# An antibody Fv against a bacterial DUF2267 protein

The target was a bacterial protein containing a DUF2267 domain, and the sequence used may represent only one domain of it.

Target sequence: MAMHVAAFEKTIEKSNAWIRELMQDLEWNDPQRAYRALRVVLHALRDHLPLGETAQLGAQLPMLLRGLYFEGWRPADRLAKERHEADFLLRVAEYFDNDSELETVGDLSRMVSAVFRILSRHVSRGEIADIVHLLPRELREYWA

The site centred on a helix running from Glu85 to Tyr95, the acidic loop after it, and the start of the next helix at Val105 and Leu108. A polar region around Arg39 and Glu71 completed it. The binder was an antibody Fv of 222 residues.

Starting design: VH: EVQLVQSGPELKKPGASVKVSCKASGYTSTLHLMNWVRQAPGQGLEWMGWIFVAMAYPTYADDFKGRFVFSLDTSVSTAYLQISSLKAEDTAVYYCERDHGTDNWGQGTLVTVSS VL: DIQVTQSPSSLSASVGDRVTITCITSTDDEVRINWYQQKPGKVPKLLISGDNSLQPGVPSRFSGSGSGTDFTLTISSLQPEDVATYYCLQKYEGLSTFGQGTKVEIK

Co-folded model of the target and the binder:
């Protein structure tokens, strides 16, 4: 008999709603693919924000996605990044290295922007404004 | 179909430089990571790093920071590995490998460094 | 720190034997393991990608598994054409590290 905890069921429902929104925005039919996109973009964003802002964004995520967002986070191991956009897109491309349907930087940019739009719909306007202000200039354009 | 064709073998003296080329046939996507892998005679594989083709953004393994430079010439669909100040321990076969959807390896380039 | 330990360094087995090769990773956090085969005189070939997916054209007798820091390549029934050196590649935080290799021979 499976154990049911209401909070766990609720966070699954909320997290699946984000996945469905992302699939709709990207016109994708594979929820696992959308999950991978959400995961890698959240991780890249987490690692391109100041530590305090990373934590503040995490506080506004559904509980399950917050766990995902912090998975593998090593704040003490952050390195200087000379080419923030290139590093950001490398993280995404490397994670999707087995996805031959992604062929151009435009494909990656559309994916990243779609995830950022999901964040804008669910995270407070104040927090989104803080994130956009703190991002390197080249990455801010993905929120447009 | 993607194929990776590397330049021919090189015989060099210590202190010289070498530039190994890796030309992609059927090269249409820019999202792939072009890896460089070294194999010294009788030894195992060593990952040297990669270059993110779309952004010409190299990443080097720690042991390959310094004398080793990855670069691209997209006009001829070619990746390059340049090694400066060659040492005898640089003697190896050098492979390029494409990592995007499918796995494609170059045939390898033997670089021999001897006095 | 980014070391990966592959064992055994060599093995000899009979046709039909079950063969296992192990990689111990430097961390249990977001590590992915690729498995490569290199036959004598040939270039390496990817067998299994980091999600334990078997590459196209690779026989089903090859499988990958792992948990924590321990990752295993299994050949369920060794065949003569499987004579090769096998390598794991640890992928972690944008860096990769090959294991030392395992040379597989037929008795």
């Amino acid at each position: 008999m499976a154990m049911h905890v209401a909070a766990f069921e609720k966070t699954i429902e909320k997290s699946n709603a984000w996945i469905r929104e992302l699939m709709q925005d990207l016109e994708w039919n594979d929820p696992q693919r959308a999950y991978r996109a959400l995961r890698v973009v959240l991780h890249a964003l987490r690692d391109h924000l100041p530590l305090g802002e990373t934590a503040q964004l995490g506080a506004q995520l559904p509980m399950l996605l917050r766990g995902l967002y912090f998975e593998g986070w090593r704040p003490a191991d952050r390195l200087a990044k000379e080419r923030h956009e290139a590093d950001f897109l490398l993280r995404v491309a490397e994670y999707f290295d087995n996805d031959s349907e992604l062929e151009t930087v435009g494909d990656l940019s559309r994916m990243v922007s779609a995830v950022f739009r999901i964040l804008s719909r669910h995270v407070s306007r104040g927090e989104i404004a803080d994130i956009v202000h703190l991002l390197p200039r080249e990455l801010r354009e993905y929120w447009a | 179909e993607v194929q990776l064709v590397q330049s021919g073998p090189e015989l060099k003296k210590p202190g010289a430089s070498v530039k190994v080329s890796c030309k992609a046939s059927g090269y249409t996507s820019t999202l792939h990571l072009m890896n460089w892998v070294r194999q010294a005679p009788g030894q195992g594989l060593e990952w040297m790093g990669w270059i993110f083709v779309a952004m010409a953004y190299p990443t080097y393994a720690d042991d390959f920071k310094g004398r080793f430079v990855f670069s691209l010439d997209t006009s001829v669909s070619t990746a390059y590995l340049q090694i400066s100040s060659l040492k005898a321990e640089d003697t190896a076969v050098y492979y390029c490998e494409r990592d995007h959807g499918t796995d494609n390896w170059g045939q390898g380039t033997l670089v021999t460094v001897s006095s | 720190d980014i070391q990966v330990t592959q064992s055994p360094s060599s093995l000899s087995a009979s046709v039909g034997d079950r063969v296992t090769i192990t990689c111990i990773t430097s961390t249990d956090d977001e590590v992915r393991i690729n498995w490569y085969q290199q036959k004598p005189g040939k270039v390496p070939k990817l067998l299994i990608s980091g999600d334990n997916s078997l590459q196209p054209g690779v026989p089903s007798r090859f499988s990958g598994s792992g948990s924590g820091t321990d990752f295993t390549l299994t050949i369920s029934s060794l065949q003569p054409e499987d004579v090769a050196t096998y390598y794991c590649l640890q992928k972690y935080e944008g860096l990769s590290t090959f294991g030392q290799g395992t040379k597989v021979e037929i008795k």

Heavy- and light-chain residues carry the prefixes H: and L:, while target residues have none, and numbering is sequential along each chain. Every structure and every statement about binding here came from computational prediction, not from measurement.

## The heavy chain along the helix and acidic loop

The first mutant was H:G101S, in CDR-H3, where the glycine only grazed Asp97, Asn98 and Ser100. It was predicted to weaken binding relative to the starting design. The serine rested against Ser100, and a backbone hydrogen bond between H:Thr30 and Glu103 disappeared. A hydroxyl may have been awkward to accommodate so near the loop, though the contacts gave no clear explanation.

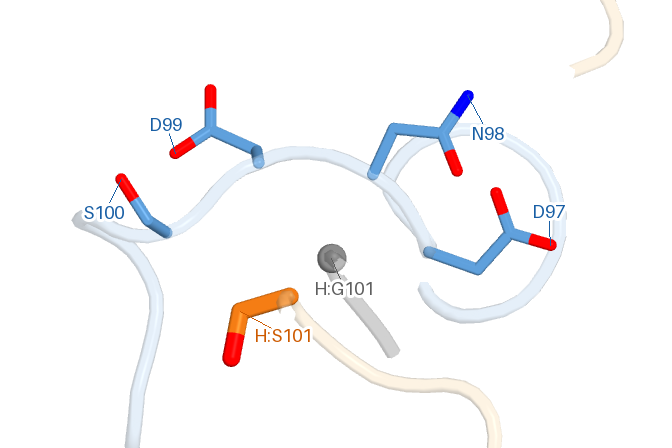
H:G101S beside Asp97, Asn98, Asp99 and Ser100, with the old side chain in gray, the new one in orange and target residues in blue. Throughout, dashed lines are the polar contacts of just the one model drawn; the text goes by what most predictions agree on, which may be fewer bonds.

H:F52Y altered a CDR-H2 ring that lay against Leu89, Leu90 and Ala93. The mutant was far less likely to bind, by the model, and the complex could not be placed with confidence. With no reliable structure to inspect, I could only infer that this nonpolar patch offered neither room nor a partner for the added hydroxyl.

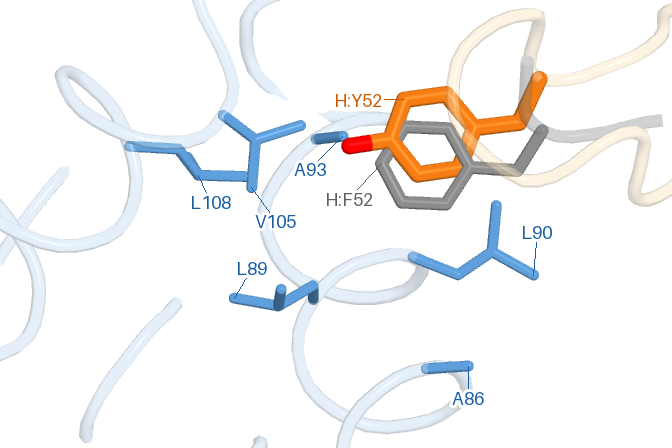
H:F52Y with Ala86, Leu89, Leu90, Ala93, Val105 and Leu108.

Back in CDR-H3, H:D99I replaced an aspartate that sat close to the like charge of Asp97. This substitution was predicted to strengthen binding, and the mutant became the running best. The isoleucine made van der Waals contact with Asp97, and H:His100 gained a contact with Ser100, although the H:Thr30 hydrogen bond was lost. Relief of repulsion between two carboxylates was the simplest reading.

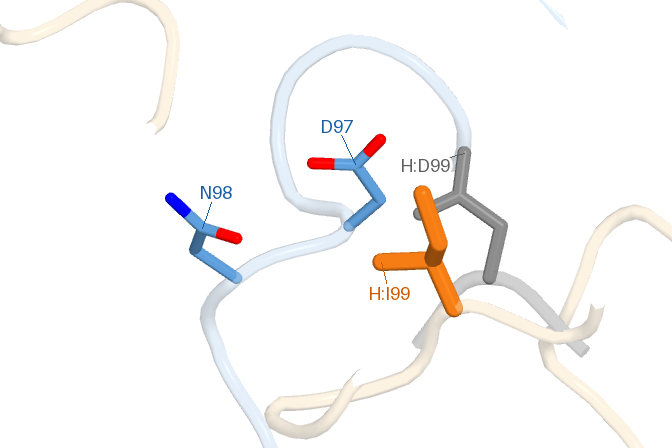
H:D99I next to Asp97 and Asn98.

Next door, H:H100K changed a histidine that touched Ser100 and hydrogen-bonded to the backbone of Leu102. Predicted binding was essentially unchanged, so the histidine stayed. The lysine bonded to the backbones of Asp99 and Leu102, while H:Ile99 lost its contact with Asp97. Either side chain could apparently serve as a donor to this loop.

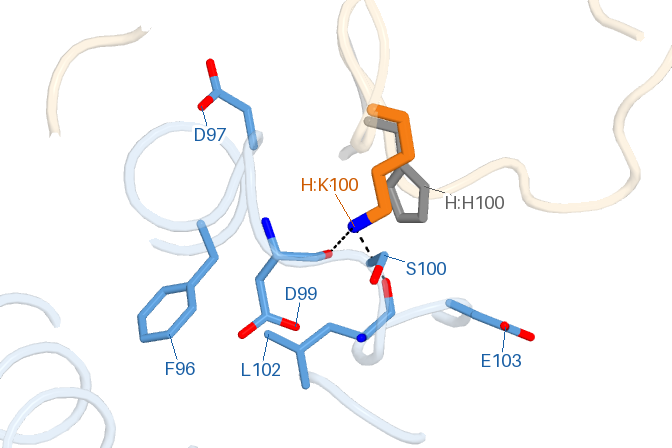
H:H100K among Phe96, Asp97, Asp99, Ser100, Leu102 and Glu103.

## CDR-H1 and CDR-H2 on the helical surface

H:L33K concerned a CDR-H1 leucine lying across Leu90 and Glu94. The mutant was expected to be a much weaker binder than the running best. The lysine formed a salt bridge with Glu94, and the H:Thr30 hydrogen bond returned, but the contact with Leu90 went. So did those of H:Phe52 with Leu89, H:Tyr57 with His84 and H:Ile99 with Asp97. Placing a charge at the edge of a hydrophobic cluster probably cost more than the ion pair repaid.

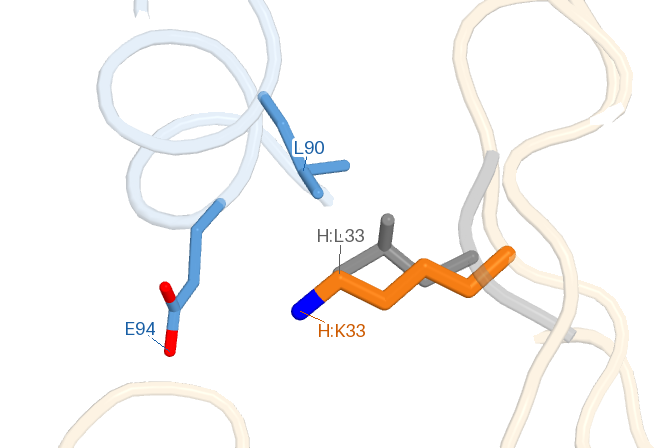
H:L33K facing Leu90 and Glu94.

In H:Y57R, the outgoing CDR-H2 tyrosine had covered His84, Ala86, Asp87 and Leu90. By the model, the mutant was about as likely to bind as the running best, and it was not kept. The arginine retained Ala86 and paired with Asp87, while H:Leu33 slipped off Leu90. At this more polar end of the helix, a salt bridge seemed to make up for lost aromatic contact.

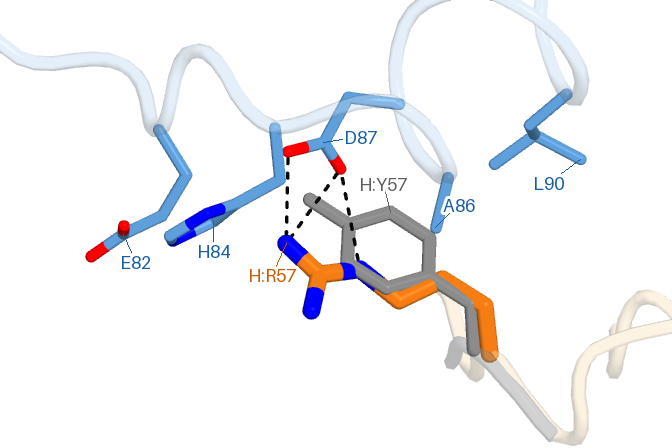
H:Y57R with Glu82, His84, Ala86, Asp87 and Leu90.

H:L31D substituted a CDR-H1 leucine nestled among Leu102, Glu103, Thr104, Val105 and Leu108. It was predicted to weaken binding severely. The aspartate reached only Thr104, H:Ser29 let go of Glu103, and H:Leu33 left Glu94. New contacts from H:Phe52 and H:Ala54 to Val105, and a hydrogen bond from H:Tyr57 to Asp87, suggested that the binder had shifted. A carboxylate was presumably ill suited to a largely aliphatic pocket bordered by Glu103.

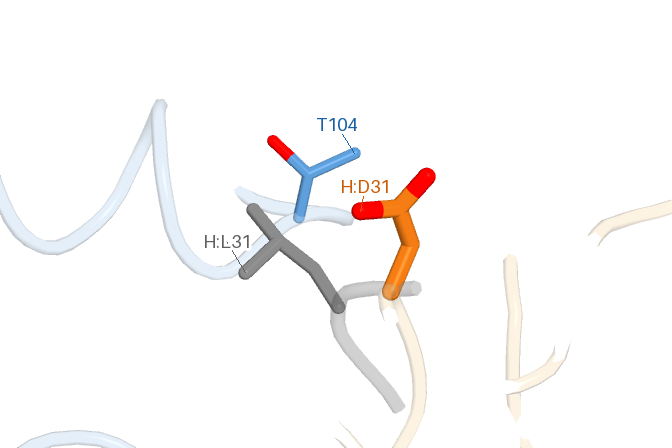
H:L31D near Thr104, with the old binder laid onto the new pose.

## The light chain around Glu94

In CDR-L1, L:R32M removed an arginine that formed a salt bridge with Glu94 and leaned on Tyr95. The mutant was less likely to bind, by the model. Methionine preserved the Tyr95 contact but could not supply the charge. L:Lys91 also lost its salt bridge to Glu94, L:Tyr92 its hydrogen bond to Arg74, and H:Leu31 its contact with Leu108. New hydrogen bonds to Glu94 from L:Lys91 and L:Gly94 did not compensate, which suggested that the glutamate favored positive partners on this side.

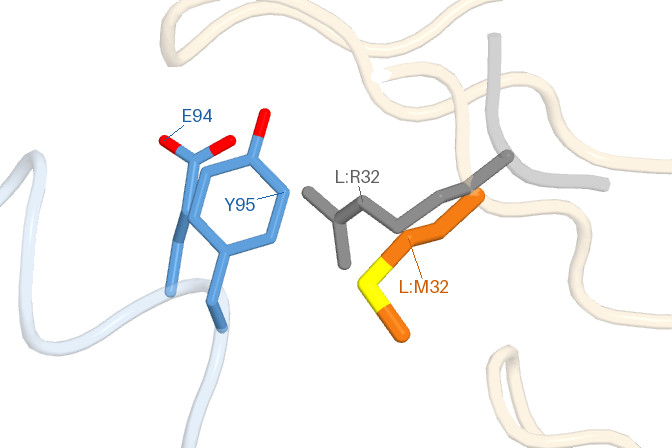
L:R32M beside Glu94 and Tyr95.

L:G94L added a side chain in CDR-L3, where the glycine had made no consistent contact with the target. The result was expected to be a stronger binder and became the running best, now carrying H:D99I/L:G94L. The leucine settled against Leu90, Arg91 and Glu94, and L:Glu93 gained a salt bridge with Arg78. The leucine probably filled vacant space, extending the nonpolar contact onto the aliphatic stems of the two charged residues.

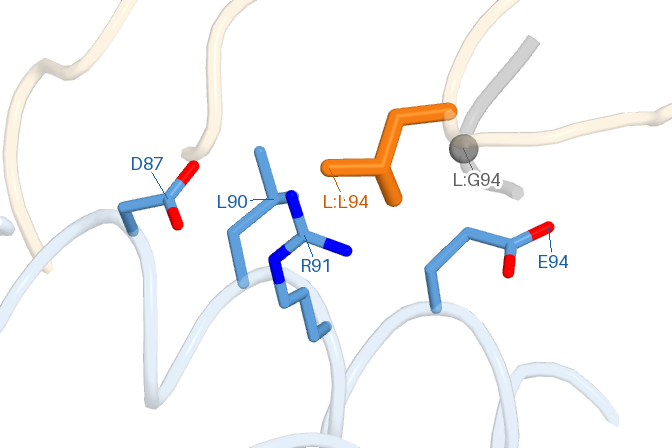
L:G94L with Asp87, Leu90, Arg91 and Glu94.

## CDR-H3 and CDR-H1, from Leu90 to Leu108

H:H100K was tried again on this new background, where the histidine still touched Ser100 and the Leu102 backbone. Again it made no appreciable difference to predicted binding and was set aside. The lysine found the same backbone partners in Asp99 and Leu102, while a hydrogen bond from L:Asp51 to Asn98 was lost. Even beside an acidic loop, a positive charge offered no evident advantage without a salt bridge.

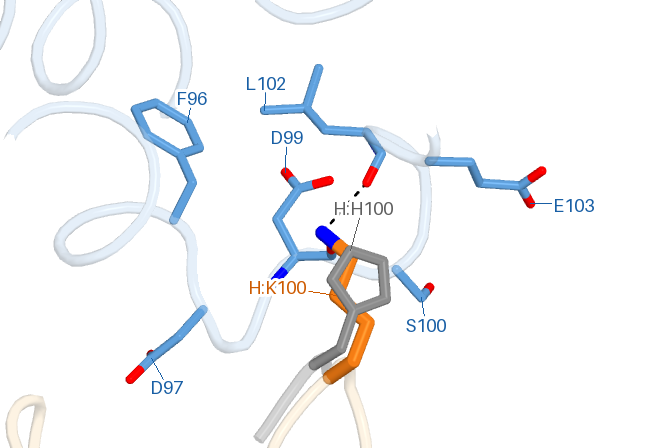
H:H100K on the L:G94L background, among Phe96, Asp97, Asp99, Ser100, Leu102 and Glu103.

H:L33K was also repeated, with the leucine still spanning Leu90 and Glu94. It was predicted to weaken binding, though by less than before. This time the lysine held on to Leu90 and bridged to both Glu94 and Asp97, and L:Glu30 gained a hydrogen bond to His43. However, H:His100 lost Ser100 and L:Asp51 lost Asn98. Since even these salt bridges fell short of leucine, the cost of stripping water from the charge seemed a likely explanation.

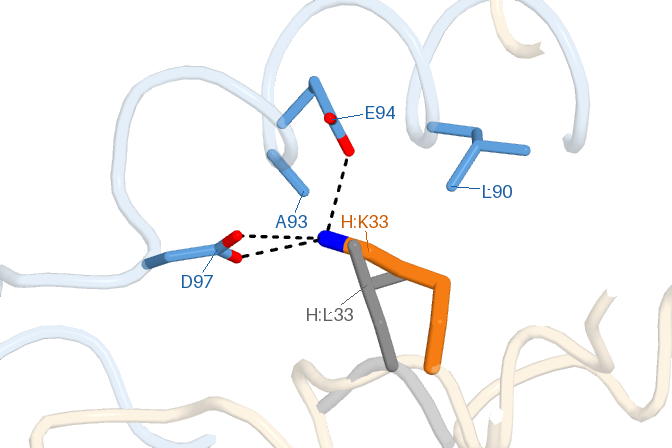
H:L33K on the L:G94L background, with Leu90, Ala93, Glu94 and Asp97.

H:L31V shortened the leucine that, in the running best, touched Leu102, Glu103, Thr104 and Leu108. This mutant was more likely to bind, by the model, and was carried forward. The valine gave up Leu102 and picked up Val105, while the light chain lost the L:Asp29 contact with Gly72 and the L:Glu93 salt bridge with Arg78. A compact, beta-branched side chain may have seated better at the start of the helix, but the contacts alone did not account for the gain.

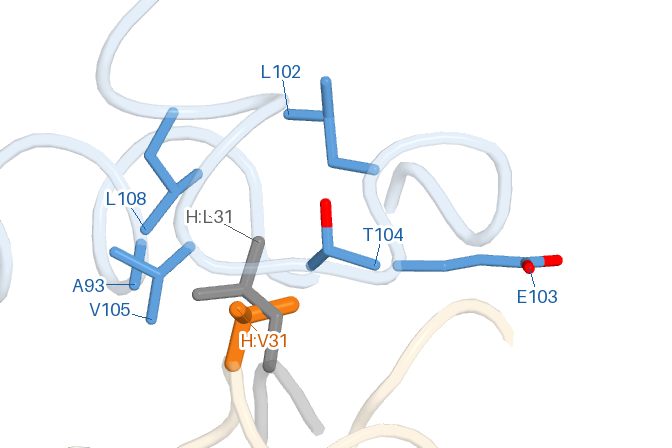
H:L31V among Ala93, Leu102, Glu103, Thr104, Val105 and Leu108.

H:G101A modified a glycine that by now shared a backbone hydrogen bond with Asp97. The mutant was expected to bind about as well as the running best, so glycine remained. Alanine kept that bond and added a contact with Ser100. A methyl group thus appeared tolerable where serine had been unfavorable, although the two were tested on different backgrounds.

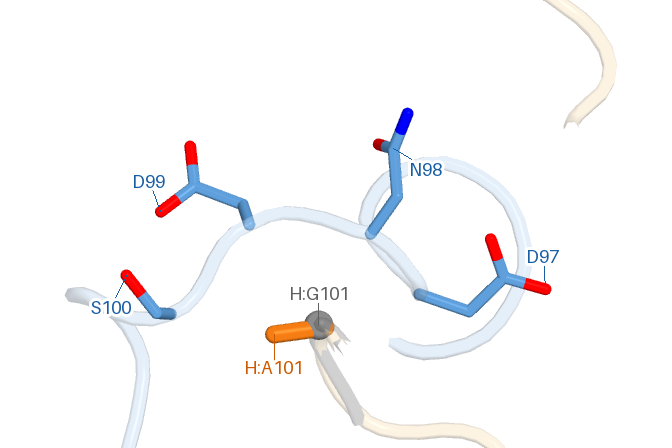
H:G101A beside Asp97, Asn98, Asp99 and Ser100.

H:V31I added one carbon to the valine lying against Glu103, Thr104, Val105 and Leu108. Predicted binding stayed roughly level, and valine was retained. Isoleucine kept all those contacts and recovered Leu102. That fitted a preference for beta-branched aliphatic residues, with little reward for extra reach.

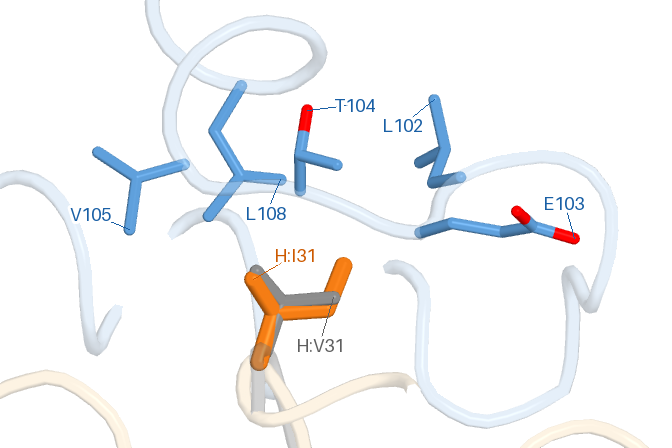
H:V31I among Leu102, Glu103, Thr104, Val105 and Leu108.

## What the target favored

The best design overall carried H:L31V/H:D99I/L:G94L. It was expected to be a much stronger binder than the starting design, and its interface was modelled with confidence.

Final design: VH: EVQLVQSGPELKKPGASVKVSCKASGYTSTVHLMNWVRQAPGQGLEWMGWIFVAMAYPTYADDFKGRFVFSLDTSVSTAYLQISSLKAEDTAVYYCERIHGTDNWGQGTLVTVSS VL: DIQVTQSPSSLSASVGDRVTITCITSTDDEVRINWYQQKPGKVPKLLISGDNSLQPGVPSRFSGSGSGTDFTLTISSLQPEDVATYYCLQKYELLSTFGQGTKVEIK

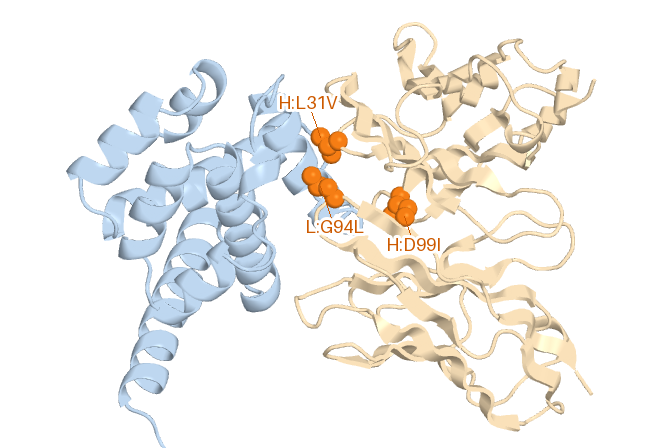
The whole final complex, with the target in pale blue, the binder in pale orange and side chains that differ from the start as orange spheres.

The predictions favored a nonpolar core over Leu89, Leu90 and Ala93, built from H:Leu33, H:Phe52 and the unvaried H:Trp50, and extended toward Arg91 by L:Leu94. The pocket by Val105 and Leu108 was best served by valine or isoleucine at H:31. Opposite Asp97, the model preferred isoleucine to an acid at H:99, with glycine or alanine at H:101.

Charge was favored at the margins, where L:Arg32 paired with Glu94. The unvaried L:Lys91 also bridged to Glu94 and Asp97, as did L:Glu30 to Arg39. H:57 accepted tyrosine or arginine, and H:100 histidine or lysine. The changes to avoid, by these predictions, were a hydroxyl at H:52 or H:101, an acid at H:31, loss of the positive charge at L:32, and lysine at H:33, even when it made salt bridges.